Mutating a nanobody against ribosomal protein bS6

The target is small ribosomal subunit protein bS6 from Alphaproteobacteria: MPNYEHVFICRQDLTSAQAETIAEEFKGTLIDNGGKVFGTEYWGLRSIAYRMNKNRKGHYFMFKSESNSKAVAEMERLMNIHEDIMRFLTIKVKEHADGDSIMMNNKSKDDEERV

The starting nanobody, numbered sequentially along its chain: QVQLVETGGGLVQAGGSLRLSCAASGSTSSLLAMGWFRQAPGKEREFVATILVLIPRTYYADSVKGRFTISRDNGKNMVYLQMHSLKPEDTAIYYCAAVSKPGELTEETFDYWGQGTQVTVSS

Modelled complex:
């Protein structure tokens, strides 16, 4: 089965616990449709790249998966209609990187920096 | 509406280097990824490189890996393709492209395209 990275953003009005519950539901969708999830990262409440017009933030998540096209399509179908999902993107990759992504080191970078 | 404008193409000898630039303007707040494709005469357009806007991740075609580097200017919607060790087979029209719709990232999901810039590599 192909390897994927799934990035999605939940609306800012949620608590981190509510957003994590949503992320677990989508992870379950992949698994229930025959996918495997090797890693889940929560990158925190972060500014969205297009925030120039508004100070918008979102809860950023990333899944590392090995899935089939049906499982990915079903999860994306559900994300597309979910009221709390603002954006999502799925990237096919050759292999998953070991360890945490660089985003885990800077989860709240848009907040306050004291360096 | 998003407009993409490529610059930096030209004629270069084999082994040489070029840097392509792509400026995105208009309603750029929806962009999820930006990238480069190329089309040589008589061939299908092929993927070269992409960089995500959401996270600092890059992806390359095997034919350019190690020679080309895609990068993005933070917050300015500028994308660059640094090309080193150019070969005659790199001769093509290079297109900047962008994705604004969520979903799986494929060539069909790139919904904005530039006019292209010619890169010619002489032997």
């Amino acid at each position: 089965m192909p390897n994927y990275e799934h990035v999605f953003i939940c609306r800012q009005d949620l608590t981190s616990a509510q957003a994590e519950t949503i992320a677990e539901e989508f992870k379950g969708t992949l698994i229930d449709n025959g996918g495997k999830v090797f890693g889940t990262e929560y990158w925190g409440l972060r500014s969205i790249a297009y925030r120039m017009n508004k100070n918008r933030k979102g809860h950023y998540f990333m899944f590392k998966s090995e899935s089939n096209s049906k499982a990915v399509a079903e999860m994306e179908r559900l994300m597309n209609i979910h009221e709390d999902i603002m954006r999502f993107l799925t990237i096919k990759v050759k292999e998953h990187a070991d360890g945490d992504s660089i985003m885990m080191n800077n989860k709240s970078k848009d907040d306050e920096e004291r360096v | 509406q998003v407009q993409l404008v490529e610059t930096g193409g030209g004629l270069v000898q084999a082994g040489g280097s070029l840097r392509l630039s792509c400026a995105a303007s208009g309603s750029t707040s929806s962009l999820l990824a930006m990238g480069w494709f190329r089309q040589a005469p008589g061939k299908e357009r092929e993927f070269v490189a992409t960089i995500l806007v959401l996270i600092p991740r890059t992806y390359y075609a095997d034919s350019v890996k190690g020679r080309f580097t895609i990068s993005r200017d933070n917050g300015k919607n500028m994308v660059y393709l640094q090309m080193h060790s150019l070969k005659p087979e790199d001769t093509a029209i290079y297109y900047c492209a962008a994705v604004s719709k969520p979903g799986e990232l494929t060539e069909e999901t790139f919904d904005y395209w530039g006019q292209g810039t010619q890169v010619t590599v002489s032997s």

All structures and binding effects described here are predicted by computer rather than measured in the laboratory.

Variant 1. The nanobody's CDR3 receives serine in place of Gly103 and isoleucine in place of Leu105. Both original residues form backbone hydrogen bonds with target Thr90, and Leu105 also rests against target Ile91. The predicted effect is negative. No reliable binding mode emerges, and the two mutations cannot be judged separately.

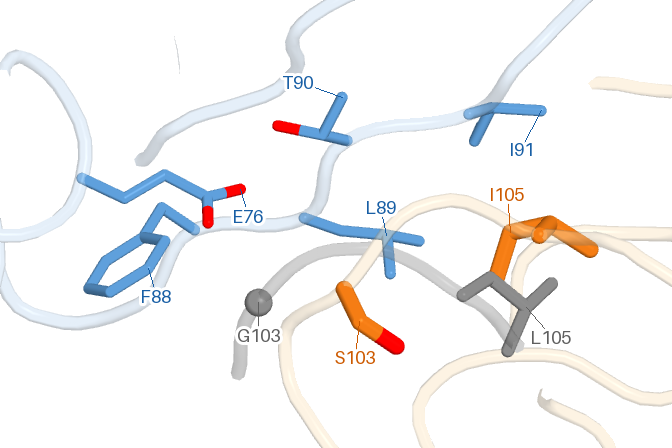
Serine in place of Gly103 and isoleucine in place of Leu105 near target Thr90 and Ile91, with old side chains gray, new ones orange and target residues blue. Here and below, any dashes link polar atoms that lie close in one sampled model; only those that persist from model to model count as bonds in the text.

Variant 2. In CDR2, asparagine in place of Arg57 replaces a residue that forms a salt bridge with target Glu5. This has a negative predicted effect, leaving the nanobody's placement uncertain. Short, uncharged asparagine probably cannot stand in for that charge pairing.

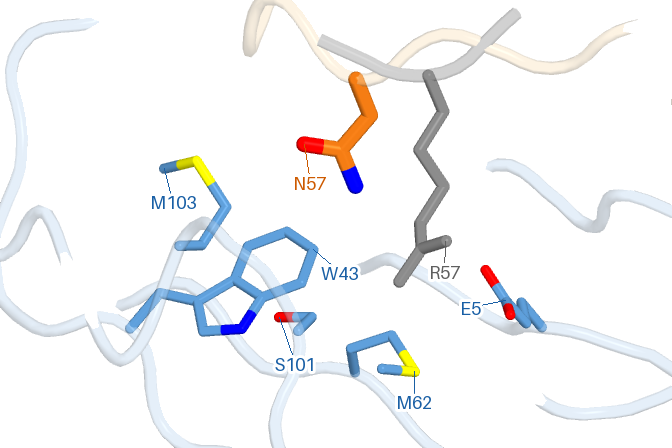
Asparagine in place of Arg57, with target Glu5 and Trp43.

Variant 3. Tryptophan in place of Gly103 puts a large ring where the nanobody's backbone pairs with target Thr90. The predicted effect is negative, with no dependable model of the complex. Such close backbone contact may leave little room for a side chain.

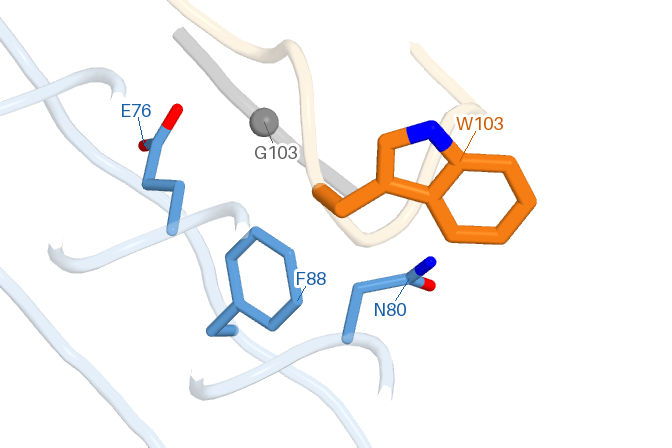
Tryptophan in place of Gly103, with target Glu76, Asn80 and Phe88.

Variant 4. Next comes leucine in place of Glu104, a CDR3 residue whose backbone hydrogen-bonds to Glu76 on a target helix. The predicted effect is positive, and this becomes the parent sequence. Leucine keeps the bond and adds packing against target Tyr4 and Thr90. Removing a negative charge near Glu76 probably helps too.

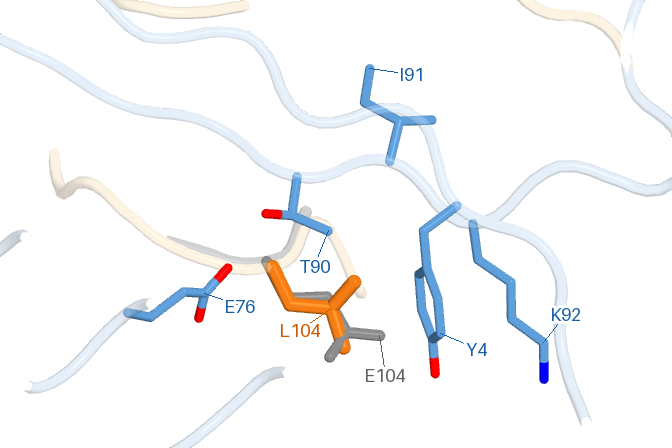
Leucine in place of Glu104, with target Tyr4, Glu76 and Thr90.

Variant 5. Phenylalanine in place of Leu104 enlarges the side chain lying against target Tyr4 and Thr90. Compared with the parent sequence, the predicted effect is negative. The complex cannot be modelled with confidence, perhaps because the rigid ring is too bulky for this spot.

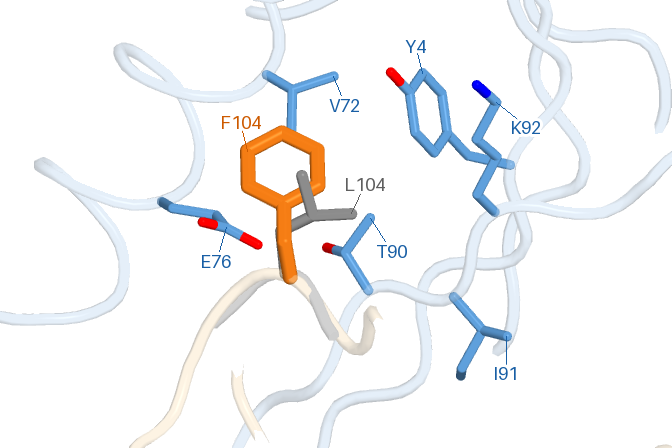
Phenylalanine in place of Leu104, with target Tyr4, Glu76 and Thr90.

Variant 6. This variant carries only isoleucine in place of Leu105, which contacts target Ile91 and the Thr90 backbone. The predicted effect is neutral, so the parent sequence stays. Isoleucine keeps both contacts and reaches target Leu89, which nanobody Leu32 lets go, while the backbone of nanobody Ser29 gains a bond to target Arg87. These changes may roughly cancel.

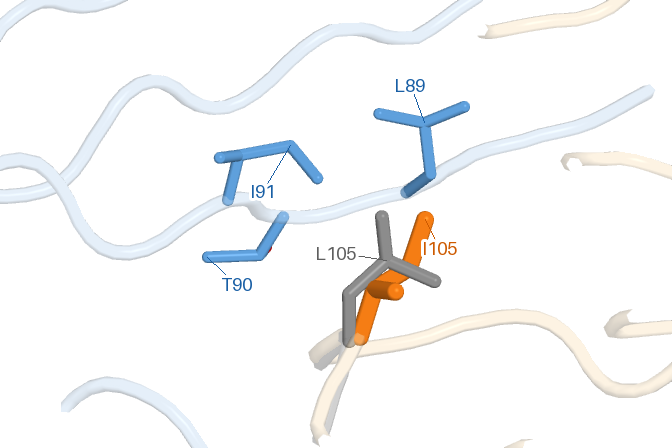
Isoleucine in place of Leu105, with target Leu89, Thr90 and Ile91.

Variant 7. Valine in place of Ile55 is combined with proline in place of Gly103. In the parent sequence, Ile55 of CDR2 nestles against target Trp43, Tyr60 and Met103, and Gly103 bonds to the backbone of target Phe88 and Thr90. The predicted effect is strongly negative, and no credible complex results. Proline lacks a backbone hydrogen to donate and valine offers less hydrophobic surface, so either could contribute.

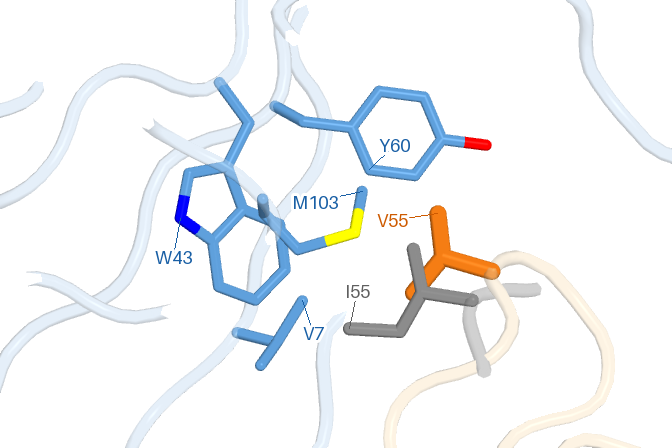
Valine in place of Ile55, with target Val7, Trp43, Tyr60 and Met103.

Variant 8. Threonine in place of Leu104 brings a small polar group to the contact with target Tyr4, Thr90 and Glu76. The predicted effect is neutral, and leucine is retained. Threonine loses Tyr4 but still touches Thr90 and adds a second hydrogen bond to Glu76, which plausibly makes up for the lost packing.

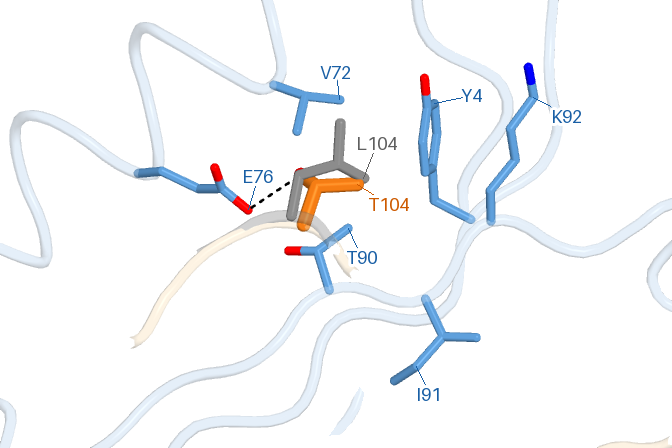
Threonine in place of Leu104, with target Tyr4, Glu76 and Thr90.

Variant 9. Asparagine in place of Pro102 changes a CDR3 residue that leans on target Phe88. A positive predicted effect makes this the new parent sequence. Asparagine packs against target Arg87 and Phe88 and hydrogen-bonds to Arg87 and the Phe88 backbone. The backbones of nanobody Ser30 and Ser100 also gain bonds to Arg87, and this polar network likely explains the gain.

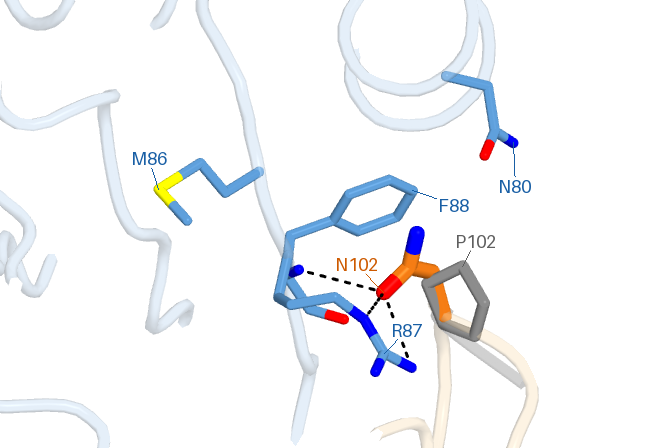
Asparagine in place of Pro102, with target Arg87 and Phe88.

Variant 10. Isoleucine in place of Asn102 swaps the amide bonded to target Arg87 and Phe88 for a branched hydrocarbon. The predicted effect is strongly negative. The nanobody finds no convincing position, probably because isoleucine's side chain cannot supply those hydrogen bonds.

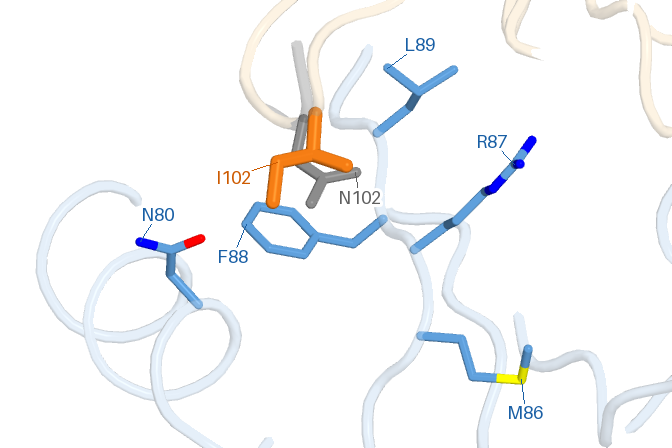
Isoleucine in place of Asn102, with target Arg87 and Phe88.

Variant 11. CDR2 takes leucine in place of Ile55, which here touches target Val7 and Trp43, and glutamine in place of Arg57, the partner of target Glu5. Together they have a negative predicted effect. Leucine contacts target Trp43, Tyr60 and Met103, glutamine only grazes the surface, and nanobody Leu54 shifts from target Ile9 to Ile48 and Tyr60. The lost salt bridge is a likely cost, consistent with variant 2, though neither mutation is isolated.

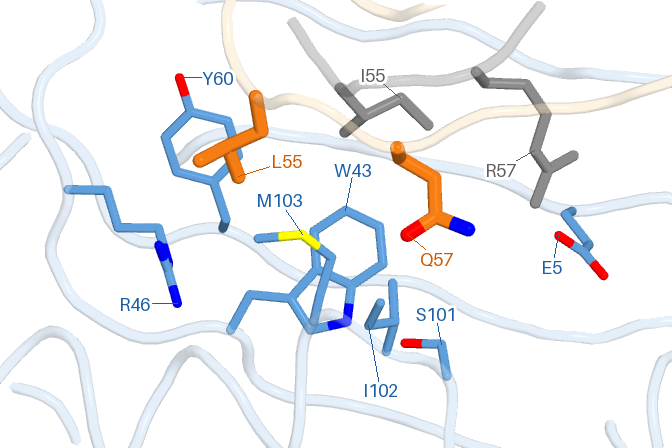
Leucine in place of Ile55 and glutamine in place of Arg57, with target Glu5, Trp43, Tyr60 and Met103.

Variant 12. Threonine in place of Asn102 offers a hydroxyl where the amide engages target Arg87 and Phe88. The predicted effect is negative. Threonine holds on to Phe88, but both it and nanobody Ser100 lose their bonds to Arg87. It seems too short to sustain the network.

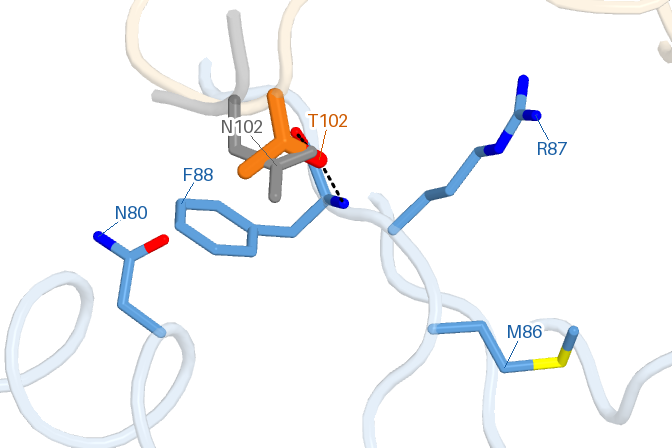
Threonine in place of Asn102, with target Arg87 and Phe88.

Variant 13. With aspartate in place of Leu104, an acid replaces the side chain packed against target Tyr4 and Thr90. Here the predicted effect is negative. The packing disappears and the carboxylate sits near target Glu76, suggesting repulsion between like charges.

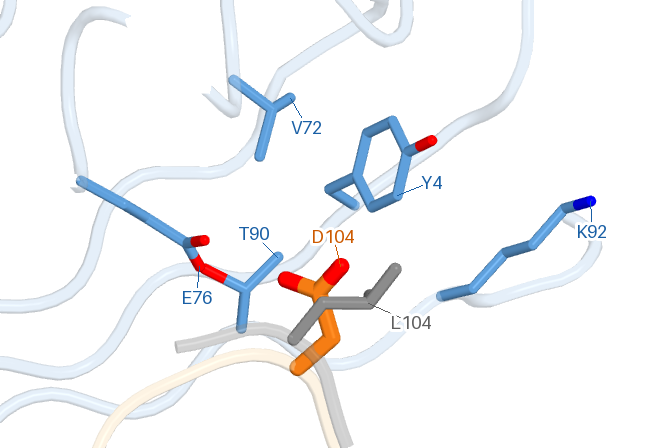
Aspartate in place of Leu104, with target Tyr4, Glu76 and Thr90.

Variant 14. Tryptophan in place of Asn102 brings an aromatic side chain to the contact with target Arg87 and Phe88. Its predicted effect is strongly negative. The ring spreads over target Ile85 through Phe88, but asparagine's hydrogen bonds vanish, as do those from nanobody Ser30 and Ser100 to Arg87. Broader packing appears a poor substitute for these bonds.

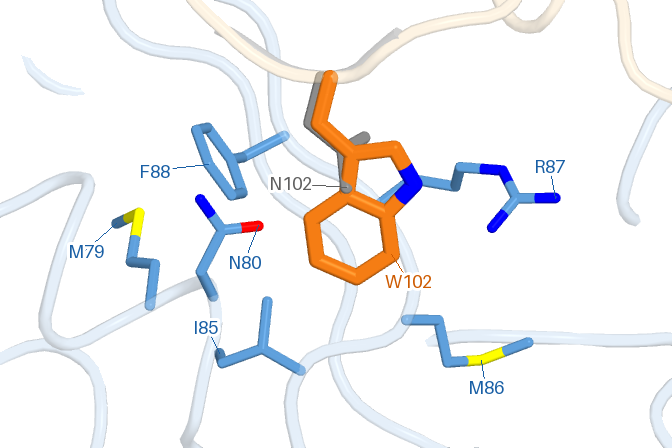
Tryptophan in place of Asn102, with target Ile85, Met86, Arg87 and Phe88.

Variant 15. In CDR1, tyrosine in place of Ser30 alters a residue whose backbone bonds to target Arg87. The predicted effect is neutral, and serine stays. Tyrosine makes the same bond and nothing more, so the side chain probably matters little.

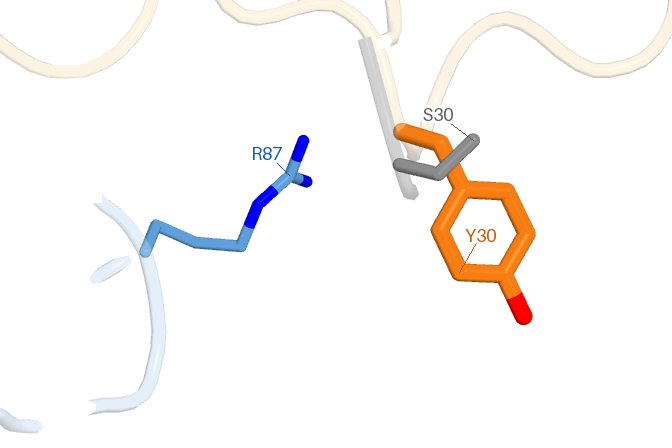
Tyrosine in place of Ser30, with target Arg87.

Variant 16. Phenylalanine in place of Ser29 accompanies isoleucine in place of Leu105. Ser29 of CDR1 only brushes target Arg51 and Arg87, while Leu105 pairs with the backbone of target Thr90. The predicted effect is positive, and both mutations join the parent sequence. Phenylalanine remains peripheral, while isoleucine keeps the backbone bond and picks up target Leu89 as nanobody Leu52 releases it. Isoleucine alone was neutral in an earlier background, and the contacts do not settle which mutation deserves credit.

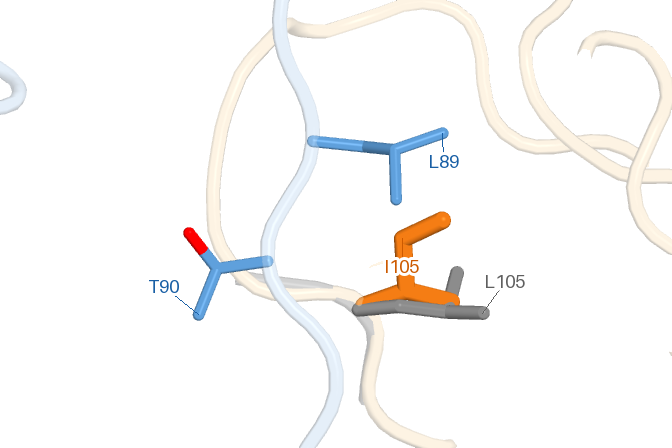
Isoleucine in place of Leu105, with target Leu89 and Thr90.

Variant 17. Serine in place of Gly103 is now the sole mutation, at the backbone pairing with target Phe88 and Thr90. The predicted effect is negative. Serine keeps the Thr90 bond, bonds to target Glu76 and touches Phe88, but loses the backbone bond to Phe88. Nanobody Ser100 and Asn102 also lose their bonds to target Arg87, although the backbone of nanobody Leu31 gains one. Even a small side chain seems to disturb the loop.

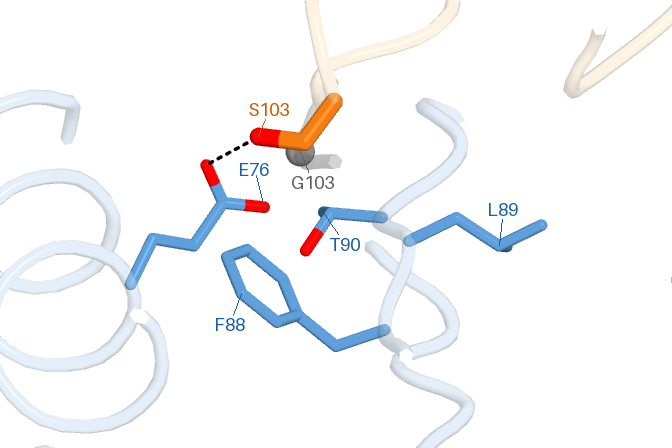
Serine in place of Gly103, with target Glu76, Phe88 and Thr90.

Variant 18. Aspartate in place of Tyr59 removes a CDR2 ring that rests on target Ile91. The predicted effect is positive, so the mutation is kept. Aspartate makes no lasting contact with the target, but nanobody Arg57 now packs against Ile91. The smaller residue may give arginine room to settle, though the contacts explain the gain only partly.

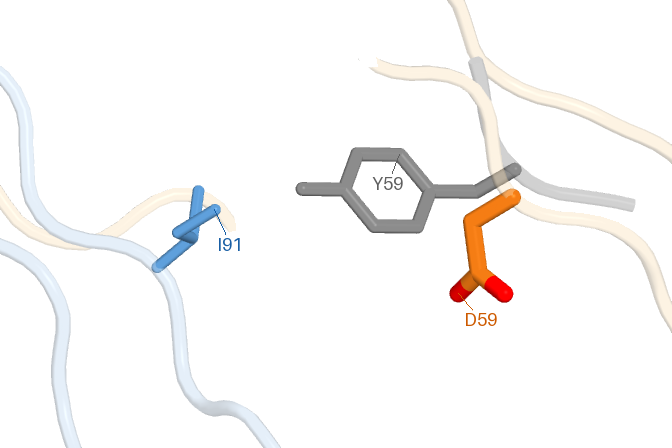
Aspartate in place of Tyr59, with target Ile91.

Variant 18 is the best design overall, with a confidently modelled interface and a strongly positive predicted effect relative to the start. It carries Phe29, Asp59, Asn102, Leu104 and Ile105: QVQLVETGGGLVQAGGSLRLSCAASGSTFSLLAMGWFRQAPGKEREFVATILVLIPRTDYADSVKGRFTISRDNGKNMVYLQMHSLKPEDTAIYYCAAVSKNGLITEETFDYWGQGTQVTVSS

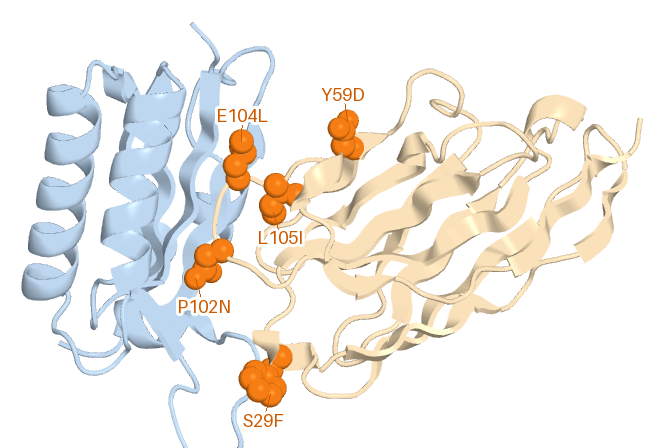
The final complex, with the target pale blue, the nanobody pale orange and side chains that differ from the start as orange spheres.

The predictions favor a binder whose CDR3 backbone pairs with the target strand at Phe88 and Thr90. That pairing prefers glycine at nanobody position 103, with asparagine at 102 bonding to target Arg87 and Phe88. Position 104 suits a modest, uncharged side chain, either leucine against target Tyr4 or threonine bonded to target Glu76, and 105 accepts leucine or isoleucine.

In CDR2, the predictions favor arginine at 57 opposite target Glu5, and aspartate over tyrosine at 59. The aliphatic nanobody residues Leu32, Leu52, Leu54, Ile55 and Pro56 together cover target Val7, Ile9, Trp43, Leu89, Ile91 and Met103, although none was mutated alone. The changes predicted to be best avoided are adding a side chain at 103, placing bulky hydrophobic residues at 102, putting an acid or an aromatic ring at 104, and removing the positive charge at 57.